# A nanobody interface with the nucleoside diphosphate kinase regulator

A phenylalanine on a β-strand, ringed by binder side chains, was the most distinctive residue of the site studied on the nucleoside diphosphate kinase regulator of Gammaproteobacteria. The binder was a 115-residue nanobody, numbered here sequentially rather than by an antibody scheme. All structures and binding outcomes were computed, and none was measured.

Target sequence: MPFPRSVLLGQQDLNRIEALLRRSKADDYRQLFDELDAATVMPDHLLPRDVVVMNSRVTFVDLDTGFESAVKLVYPDEAGAAAGNVSILAPVGAALLGLRVGESIEWPLPGGGRRRLEVVSQERQ

Starting nanobody: QLQLVESGGGLVQAGGSMRLSCAASRNVSNMMLGWHRQAPGKQRELVAKIHKTQILYADSVKGRFTISRDNTKNTVYLQMNSLKVEDTAVYYCAAEDYTEMKEYWGQGTQVTVSS

This is the structural model for those sequences.
Amino acid sequence: MPFPRSVLLGQQDLNRIEALLRRSKADDYRQLFDELDAATVMPDHLLPRDVVVMNSRVTFVDLDTGFESAVKLVYPDEAGAAAGNVSILAPVGAALLGLRVGESIEWPLPGGGRRRLEVVSQERQ
Amino acid sequence: QLQLVESGGGLVQAGGSMRLSCAASRNVSNMMLGWHRQAPGKQRELVAKIHKTQILYADSVKGRFTISRDNTKNTVYLQMNSLKVEDTAVYYCAAEDYTEMKEYWGQGTQVTVSS
Repeated sequence: MPFPRSVLLGQQDLNRIEALLRRSKADDYRQLFDELDAATVMPDHLLPRDVVVMNSRVTFVDLDTGFESAVKLVYPDEAGAAAGNVSILAPVGAALLGLRVGESIEWPLPGGGRRRLEVVSQERQ
Repeated sequence: QLQLVESGGGLVQAGGSMRLSCAASRNVSNMMLGWHRQAPGKQRELVAKIHKTQILYADSVKGRFTISRDNTKNTVYLQMNSLKVEDTAVYYCAAEDYTEMKEYWGQGTQVTVSS
């Protein structure tokens, strides 16, 4: 997908992620900051249920291998608490936020191929 | 930051067996690990990949090759049986840290299958 992309984001997640970025080295996370600026922000109770939010457990499939994986999207202080936790500051975490079930992300690999992941399901915690 | 070192390659007669090893310089238990190969004048091709319990083989090696990993040794293996002359290639170990969207490669080990 081209960046920035239009994603849906709840107000509470926006507020907390912005506070995190103010405490972080913001130059390192410019893409996440730009994504937040482009997001369609709404009250949490209006956000569609299939949107990936903070603390979602996301199951995705690698479209090239058919492999499935699951991660939980968390803030950095929780990234080491359990296997499968992925920080919002990590590239895959930033790419998953605000996607809907059935949507995918892509990125180039050094060898000239592309990695494509599709969200198969998400479950809010 | 992550080094991958292949070993176990060499010369083997057709119909024989060989085991390749790839040692990682740090913990790789959460990574996708794999083997690729490149014969002279050809493009590098996937041989096998492993992530947790999920395994994928190229059609040309199914039933003859087995990928496995030992997370306590940070090592991935490729057991190659019933070797054919067309298996002759440089074999490369690869690891992918998909949480950081990074890919790591070893320098390769030569496998030569003589008829």

That phenylalanine, target Phe67, met binder Met32 of CDR1 and Lys49, His51, Gln54 and Leu56 of CDR2. In CDR3, Glu96 formed a salt bridge with target Arg115, Tyr98 lay against target Phe60, and Met101 sat among target Pro91, Val92 and Trp107. Every replacement was made in the nanobody, and each variant was compared with the parent sequence, meaning the best design up to that point.

## The strands bearing target Phe60, Phe67 and Arg115

If tested, the variant combining p.Glu96Val and p.Tyr98Arg would be expected to fall far behind the parent sequence. It could not be placed reliably on the target, so its contacts were unknown. Valine could not preserve the salt bridge, and arginine put a positive charge where a ring had met target Phe60. Either change could have been responsible.

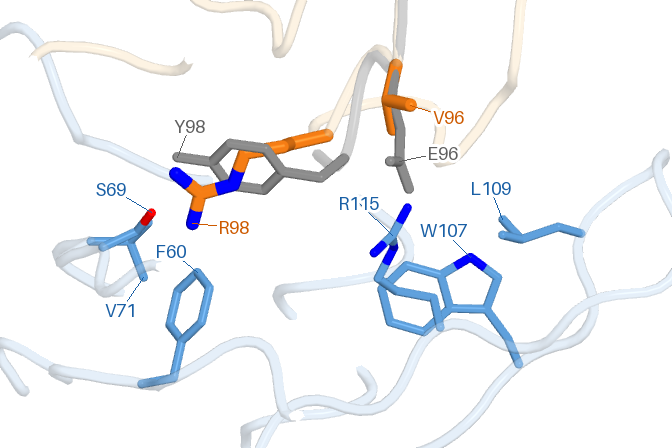
Replacements p.Glu96Val and p.Tyr98Arg overlaid on the parent's pose, with old side chains gray, new ones orange and target residues, including Phe60, Trp107 and Arg115, blue. The close-ups each come from a single predicted structure, whose polar contacts are dashed; a bond that most other predictions lack is treated as absent in the text.

The sequence containing p.His51Tyr was predicted to bind more tightly and became the parent sequence. Histidine had rested against target Phe67, whereas tyrosine also reached target Ser69 and hydrogen-bonded to it. The larger ring probably covered the strand better, although binder Gln54 no longer lay as closely against target Glu68.

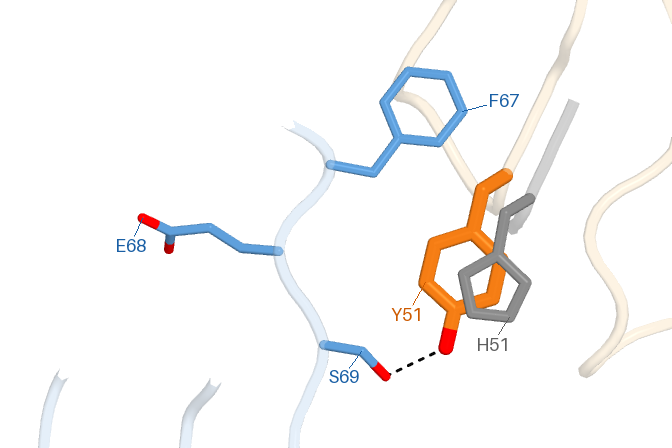
Replacement p.His51Tyr beside target Phe67, Glu68 and Ser69.

Seemingly, p.Ile50Thr with p.Tyr98Asn lowered the predicted affinity. Binder position 50 only grazed target Phe67 in either form. In the new parent, Tyr98 contacted target Phe60, Asp62, Ser69, Arg115 and Leu117, with a hydrogen bond to Asp62; asparagine offered only a hydrogen bond to Arg115. The binder's Tyr51 hydrogen bond and Glu96 salt bridge also disappeared. Loss of the ring was a plausible cause, but was not isolated.

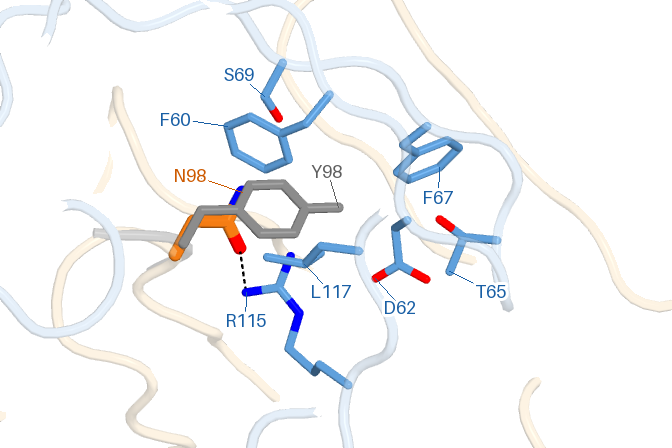
Replacement p.Tyr98Asn among target Phe60, Asp62, Ser69, Arg115 and Leu117.

In a test, p.Lys52Tyr would be expected to come out level with the parent sequence. Neither side chain at this CDR2 position made lasting contact with the target, which probably explained the indifference. Lys52 was retained, since ties were not carried forward.

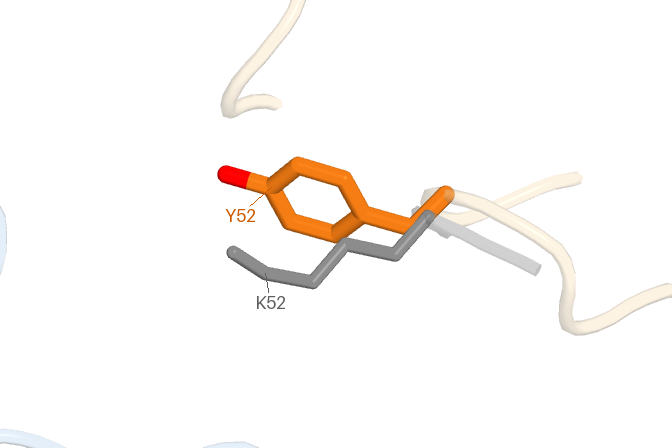
Replacement p.Lys52Tyr, with no target residue near enough to be drawn.

The sequence containing p.Tyr51Trp was modelled as binding about as tightly as its parent. Tryptophan kept contact with target Phe67 and Ser69 and added Phe60, but lacked the hydrogen bond. Binder Tyr98 exchanged target Phe60 and Ser69 for Trp107, while binder Thr99 gained a backbone hydrogen bond with target Val92. These gains and losses apparently balanced.

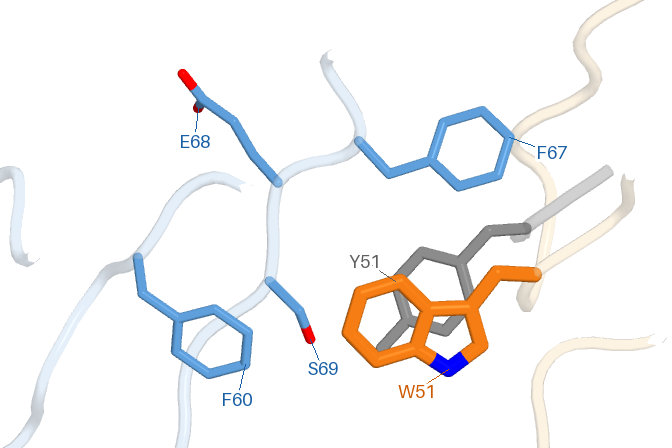
Replacement p.Tyr51Trp with target Phe60, Phe67, Glu68 and Ser69.

The computed affinity of the variant carrying p.Tyr51Asp and p.Tyr98Arg appeared far lower than the parent's. No dependable binding arrangement emerged. Charged groups had replaced the rings covering target Phe67 and Phe60, and such groups are costly to bury against nonpolar surfaces, although the share of each replacement was unknown.

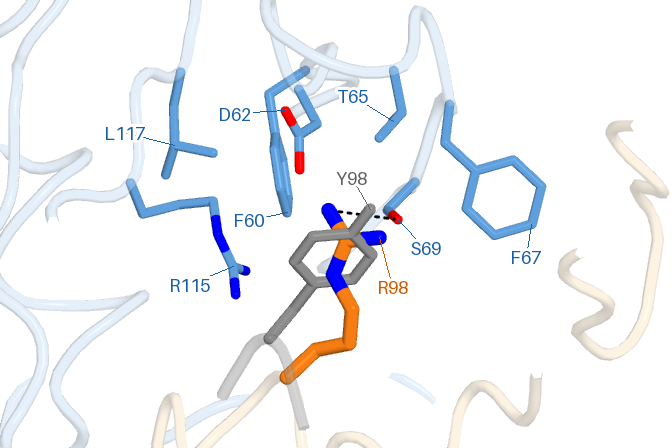
Replacement p.Tyr98Arg near target Phe60, Asp62, Phe67, Arg115 and Leu117.

## Backbone contacts at target Val92 and Glu68, and their surroundings

If p.Thr99Ser were tested, it should finish roughly even with the parent sequence. Threonine in this CDR3 position had touched target Val86 and Val92. Serine, a methyl group smaller, kept Val86 and met Val92 through a hydrogen bond between backbones, while binder Met101 gained contact with target Arg115. The methyl group therefore seemed dispensable.

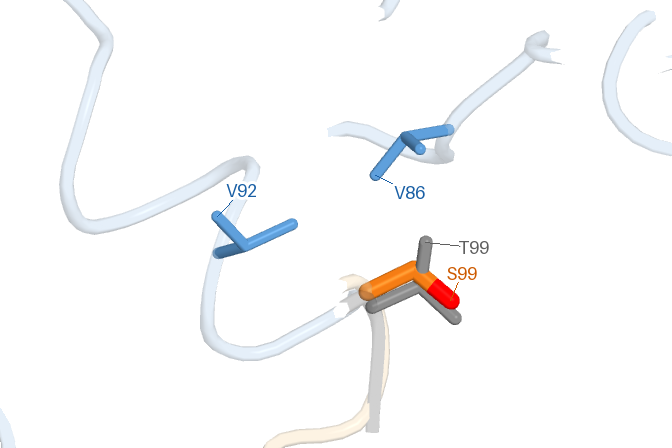
Replacement p.Thr99Ser beside target Val86 and Val92.

The sequence containing p.Gln54Asn was predicted to bind far more loosely. Both amides lay against target Phe67, but only glutamine hydrogen-bonded to the backbone of target Glu68. Asparagine is shorter by one methylene and probably could not reach a partner held in place by the strand. A chemically conservative replacement thus carried a large penalty.

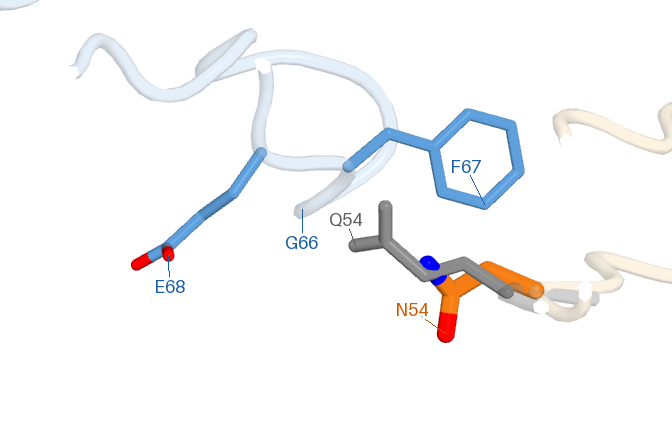
Replacement p.Gln54Asn alongside target Gly66, Phe67 and Glu68.

Apparently, p.Asn30Ser together with p.Glu103Arg left the predicted affinity about the same. In CDR1, serine gave up a marginal contact with target Ala83. In CDR3, glutamate had leaned on target Leu109, whereas arginine brought its positive charge near target Arg115. Repulsion might have been anticipated, and the contacts did not explain why no penalty appeared.

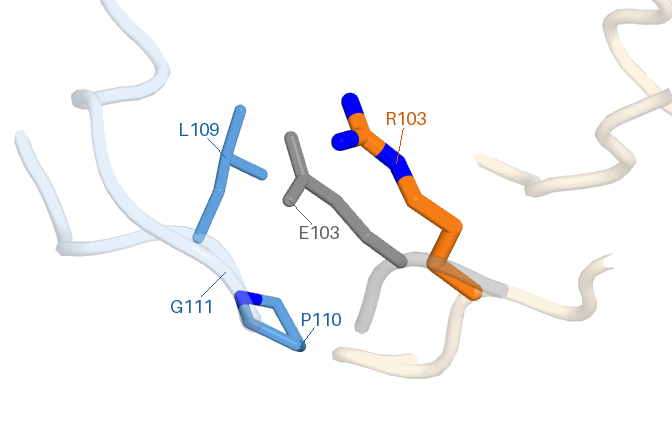
Replacement p.Glu103Arg near target Leu109, Pro110 and Gly111.

Put to a test, p.Tyr51Met should come out behind the parent sequence. Methionine still touched target Phe67 but lost both the contact and the hydrogen bond with target Ser69, from which binder Tyr98 also withdrew. A flexible hydrophobic chain seemed an inadequate substitute for a broad, flat ring.

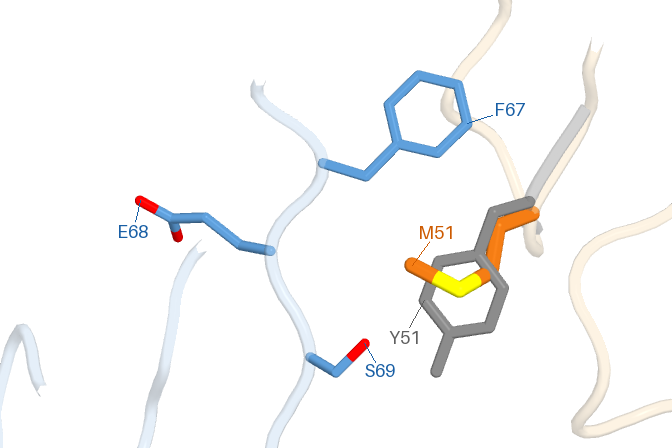
Replacement p.Tyr51Met next to target Phe67, Glu68 and Ser69.

The sequence containing p.Thr99Arg bound, by prediction, with essentially unchanged tightness. Like serine, arginine stayed against target Val86 and traded packing with target Val92 for a backbone hydrogen bond. Binder Lys49 gained target Thr65, and binder Tyr98 lost target Ser69. Tolerance of such different side chains suggested that position 99 was partly open to solvent.

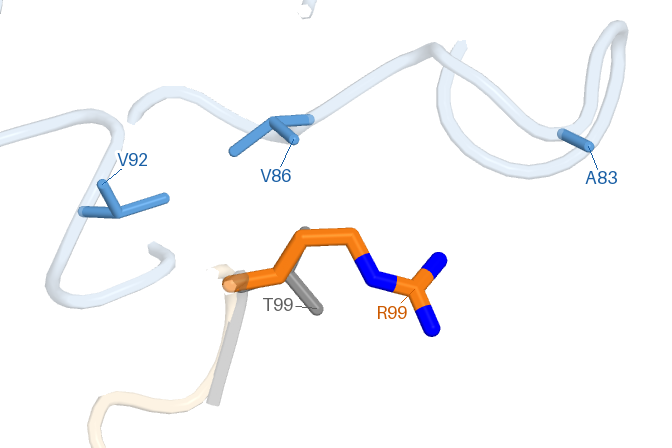
Replacement p.Thr99Arg with target Ala83, Val86 and Val92.

With p.Thr99Ile and p.Lys102Glu, the modelled affinity appeared higher, and both replacements entered the parent sequence. Isoleucine kept threonine's contacts with target Val86 and Val92 and added the backbone hydrogen bond to Val92, although binder Tyr98 lost target Ser69. That bond had accompanied serine and arginine without benefit, so a branched nonpolar side chain against both valines may have mattered. Binder position 102 made no persistent contact in either form, but an effect of its charge reversal could not be excluded.

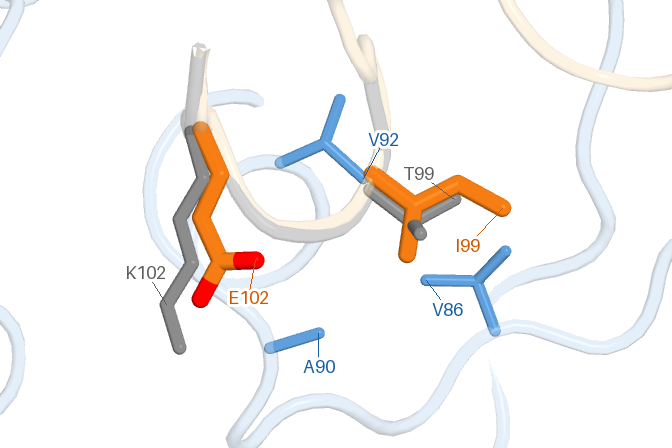
Replacements p.Thr99Ile and p.Lys102Glu with target Val86, Ala90 and Val92.

## The CDR2 side of the interface

If tested in this new background, p.Lys52Tyr should run level with the parent sequence. As before, neither lysine nor tyrosine engaged the target steadily. An additional aromatic ring seemed to offer nothing where it had no surface to cover.

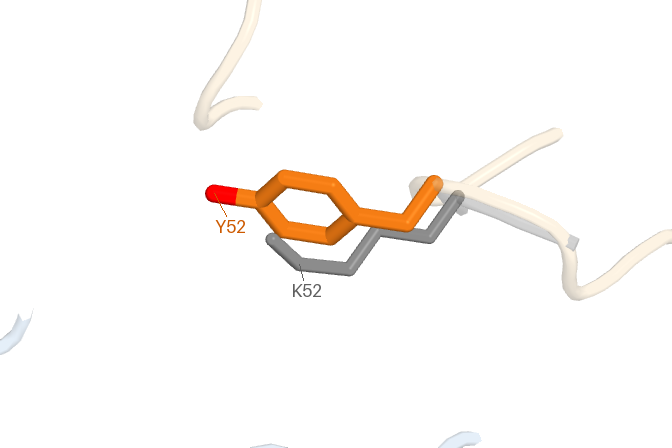
Replacement p.Lys52Tyr, without any target residue in drawing range.

The sequence containing p.Tyr51Phe was predicted to bind about as tightly as its parent. Phenylalanine preserved the contacts with target Phe67 and Ser69 but had no hydroxyl for the hydrogen bond. Elsewhere, binder Lys49 approached the similarly charged target Arg115, with which binder Tyr98 lost contact. Alongside the tryptophan and methionine variants, this suggested that a ring reaching Ser69 mattered more than a hydrogen bond to it.

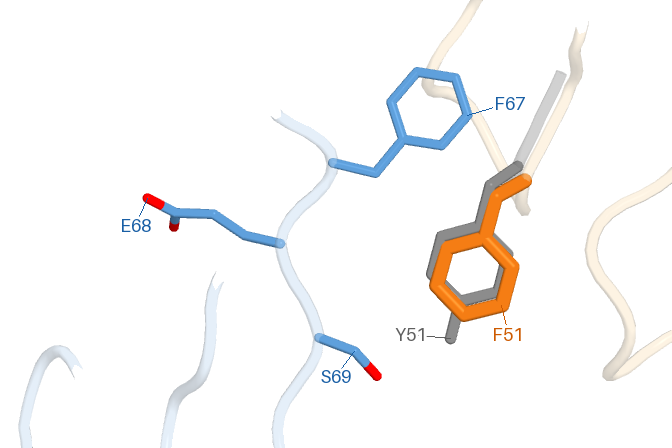
Replacement p.Tyr51Phe beside target Phe67, Glu68 and Ser69.

## CDR3 and the surface from target Pro91 to Arg115

Seemingly, p.Glu96Tyr raised the predicted affinity, and the variant became the parent sequence. The salt bridge to target Arg115 gave way to a ring lying against target Leu109 and Arg115. Binder Tyr98 lost its contact with that arginine, and binder Lys49 came close to it. Arginine offers a flat guanidinium group and an aliphatic stem as well as a charge, so covering it together with the leucine may have been worth more than ion pairing.

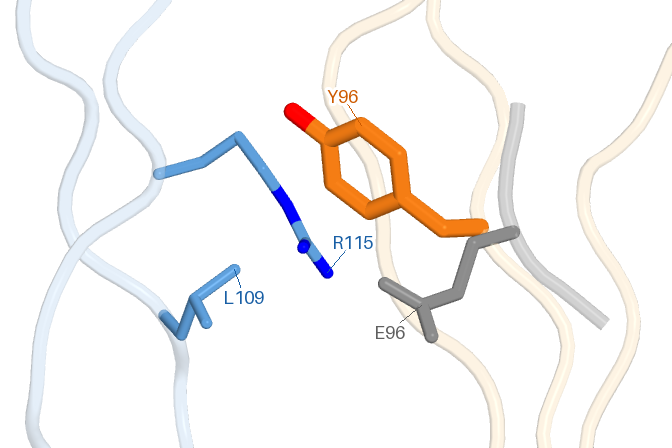
Replacement p.Glu96Tyr with target Leu109 and Arg115.

Were p.Met101Gln tested, it should come out even with the parent sequence. Glutamine retained methionine's contacts with target Pro91 and Trp107 but not with Val92. Its similar length probably preserved enough of the fit despite its polar tip.

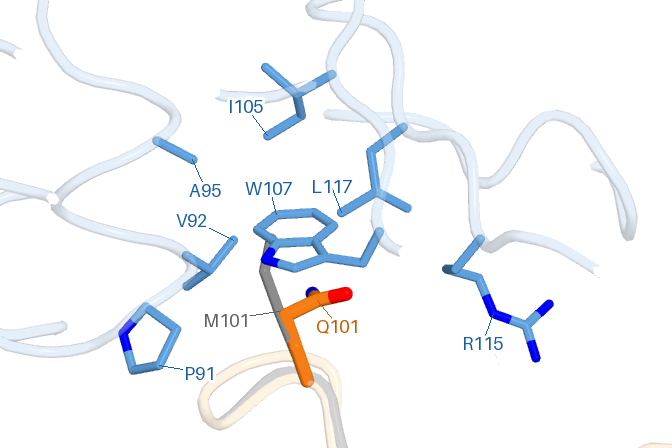
Replacement p.Met101Gln among target Pro91, Val92, Ala95, Ile105 and Trp107.

The sequence containing p.Tyr51Ala and p.Tyr96Arg was computed to bind far more loosely. Its position on the target could not be established. Alanine removed the ring spanning target Phe67 and Ser69, while arginine replaced the ring on target Leu109 and Arg115 with a potentially repulsive charge. Both were plausible liabilities, but their effects could not be separated.

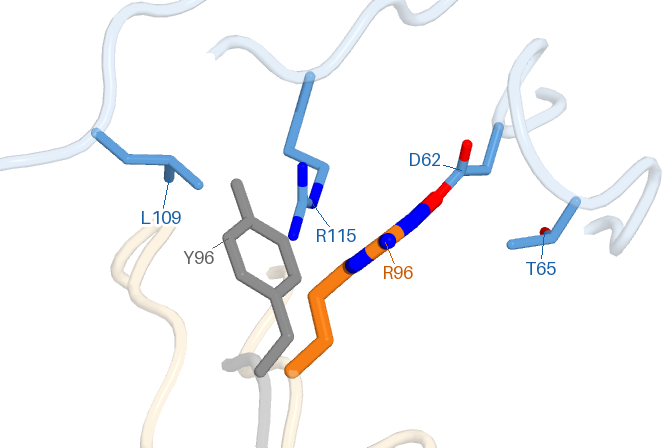
Replacement p.Tyr96Arg near target Asp62, Thr65, Leu109 and Arg115.

The predicted affinity of the variant pairing p.Glu100Ile with p.Glu103Tyr appeared lower than the parent's. Isoleucine settled against target Pro91, where glutamate had only brushed Ala90 and Pro91. Tyrosine kept the contact with target Leu109 and added a hydrogen bond to target Arg115. These apparent gains did not explain the decline, and both glutamates were retained.

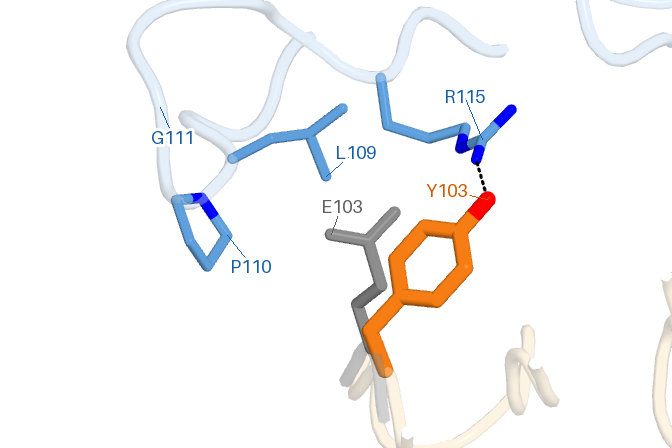
Replacement p.Glu103Tyr alongside target Leu109, Pro110, Gly111 and Arg115.

If tested, p.Tyr96Gln would be expected to trail the parent sequence. Glutamine lost target Leu109 and scarcely reached target Arg115. Its binder neighbours adjusted: the Asp97 backbone hydrogen-bonded to target Arg115, Tyr98 exchanged target Leu117 for Arg115, and Met101 reached target Leu109. These adjustments apparently did not make up for the missing ring.

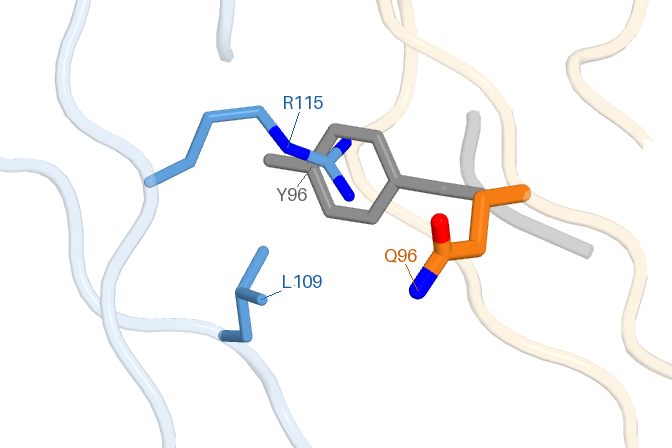
Replacement p.Tyr96Gln beside target Leu109 and Arg115.

## The interface as a whole

The best design carried p.His51Tyr, p.Glu96Tyr, p.Thr99Ile and p.Lys102Glu. It was predicted to bind far better than the starting nanobody, and its interface was modelled with confidence.

Final nanobody: QLQLVESGGGLVQAGGSMRLSCAASRNVSNMMLGWHRQAPGKQRELVAKIYKTQILYADSVKGRFTISRDNTKNTVYLQMNSLKVEDTAVYYCAAYDYIEMEEYWGQGTQVTVSS

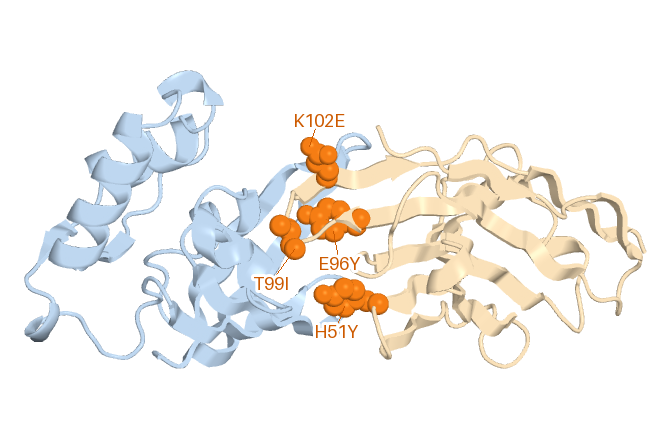
The final complex, with the target pale blue, the binder pale orange and the side chains that differ from the start shown as orange spheres.

The predictions favored a binder that laid aromatic rings across the target's strands. Binder position 51 was best served by tyrosine, phenylalanine or tryptophan spanning target Phe67 and Ser69, with binder Met32, Lys49 and Leu56 completing the surround of Phe67. Position 54 called for the reach of glutamine to the backbone of target Glu68. At position 96, tyrosine against target Leu109 and Arg115 was preferred to glutamate or glutamine. Binder Tyr98, touching target Phe60 and Leu117 and hydrogen-bonded to Asp62, also appeared worth keeping, although it was never replaced alone.

Other positions allowed more freedom. Binder position 99 accepted varied side chains, and isoleucine against target Val86 and Val92 was favored in combination with binder Glu102. Position 101 accepted methionine or glutamine against target Pro91 and Trp107, and position 52 was indifferent between lysine and tyrosine. The predictions argued against shortening Gln54, exchanging the rings at positions 51, 96 and 98 for small, flexible or charged side chains, and replacing Glu100 and Glu103 together with isoleucine and tyrosine.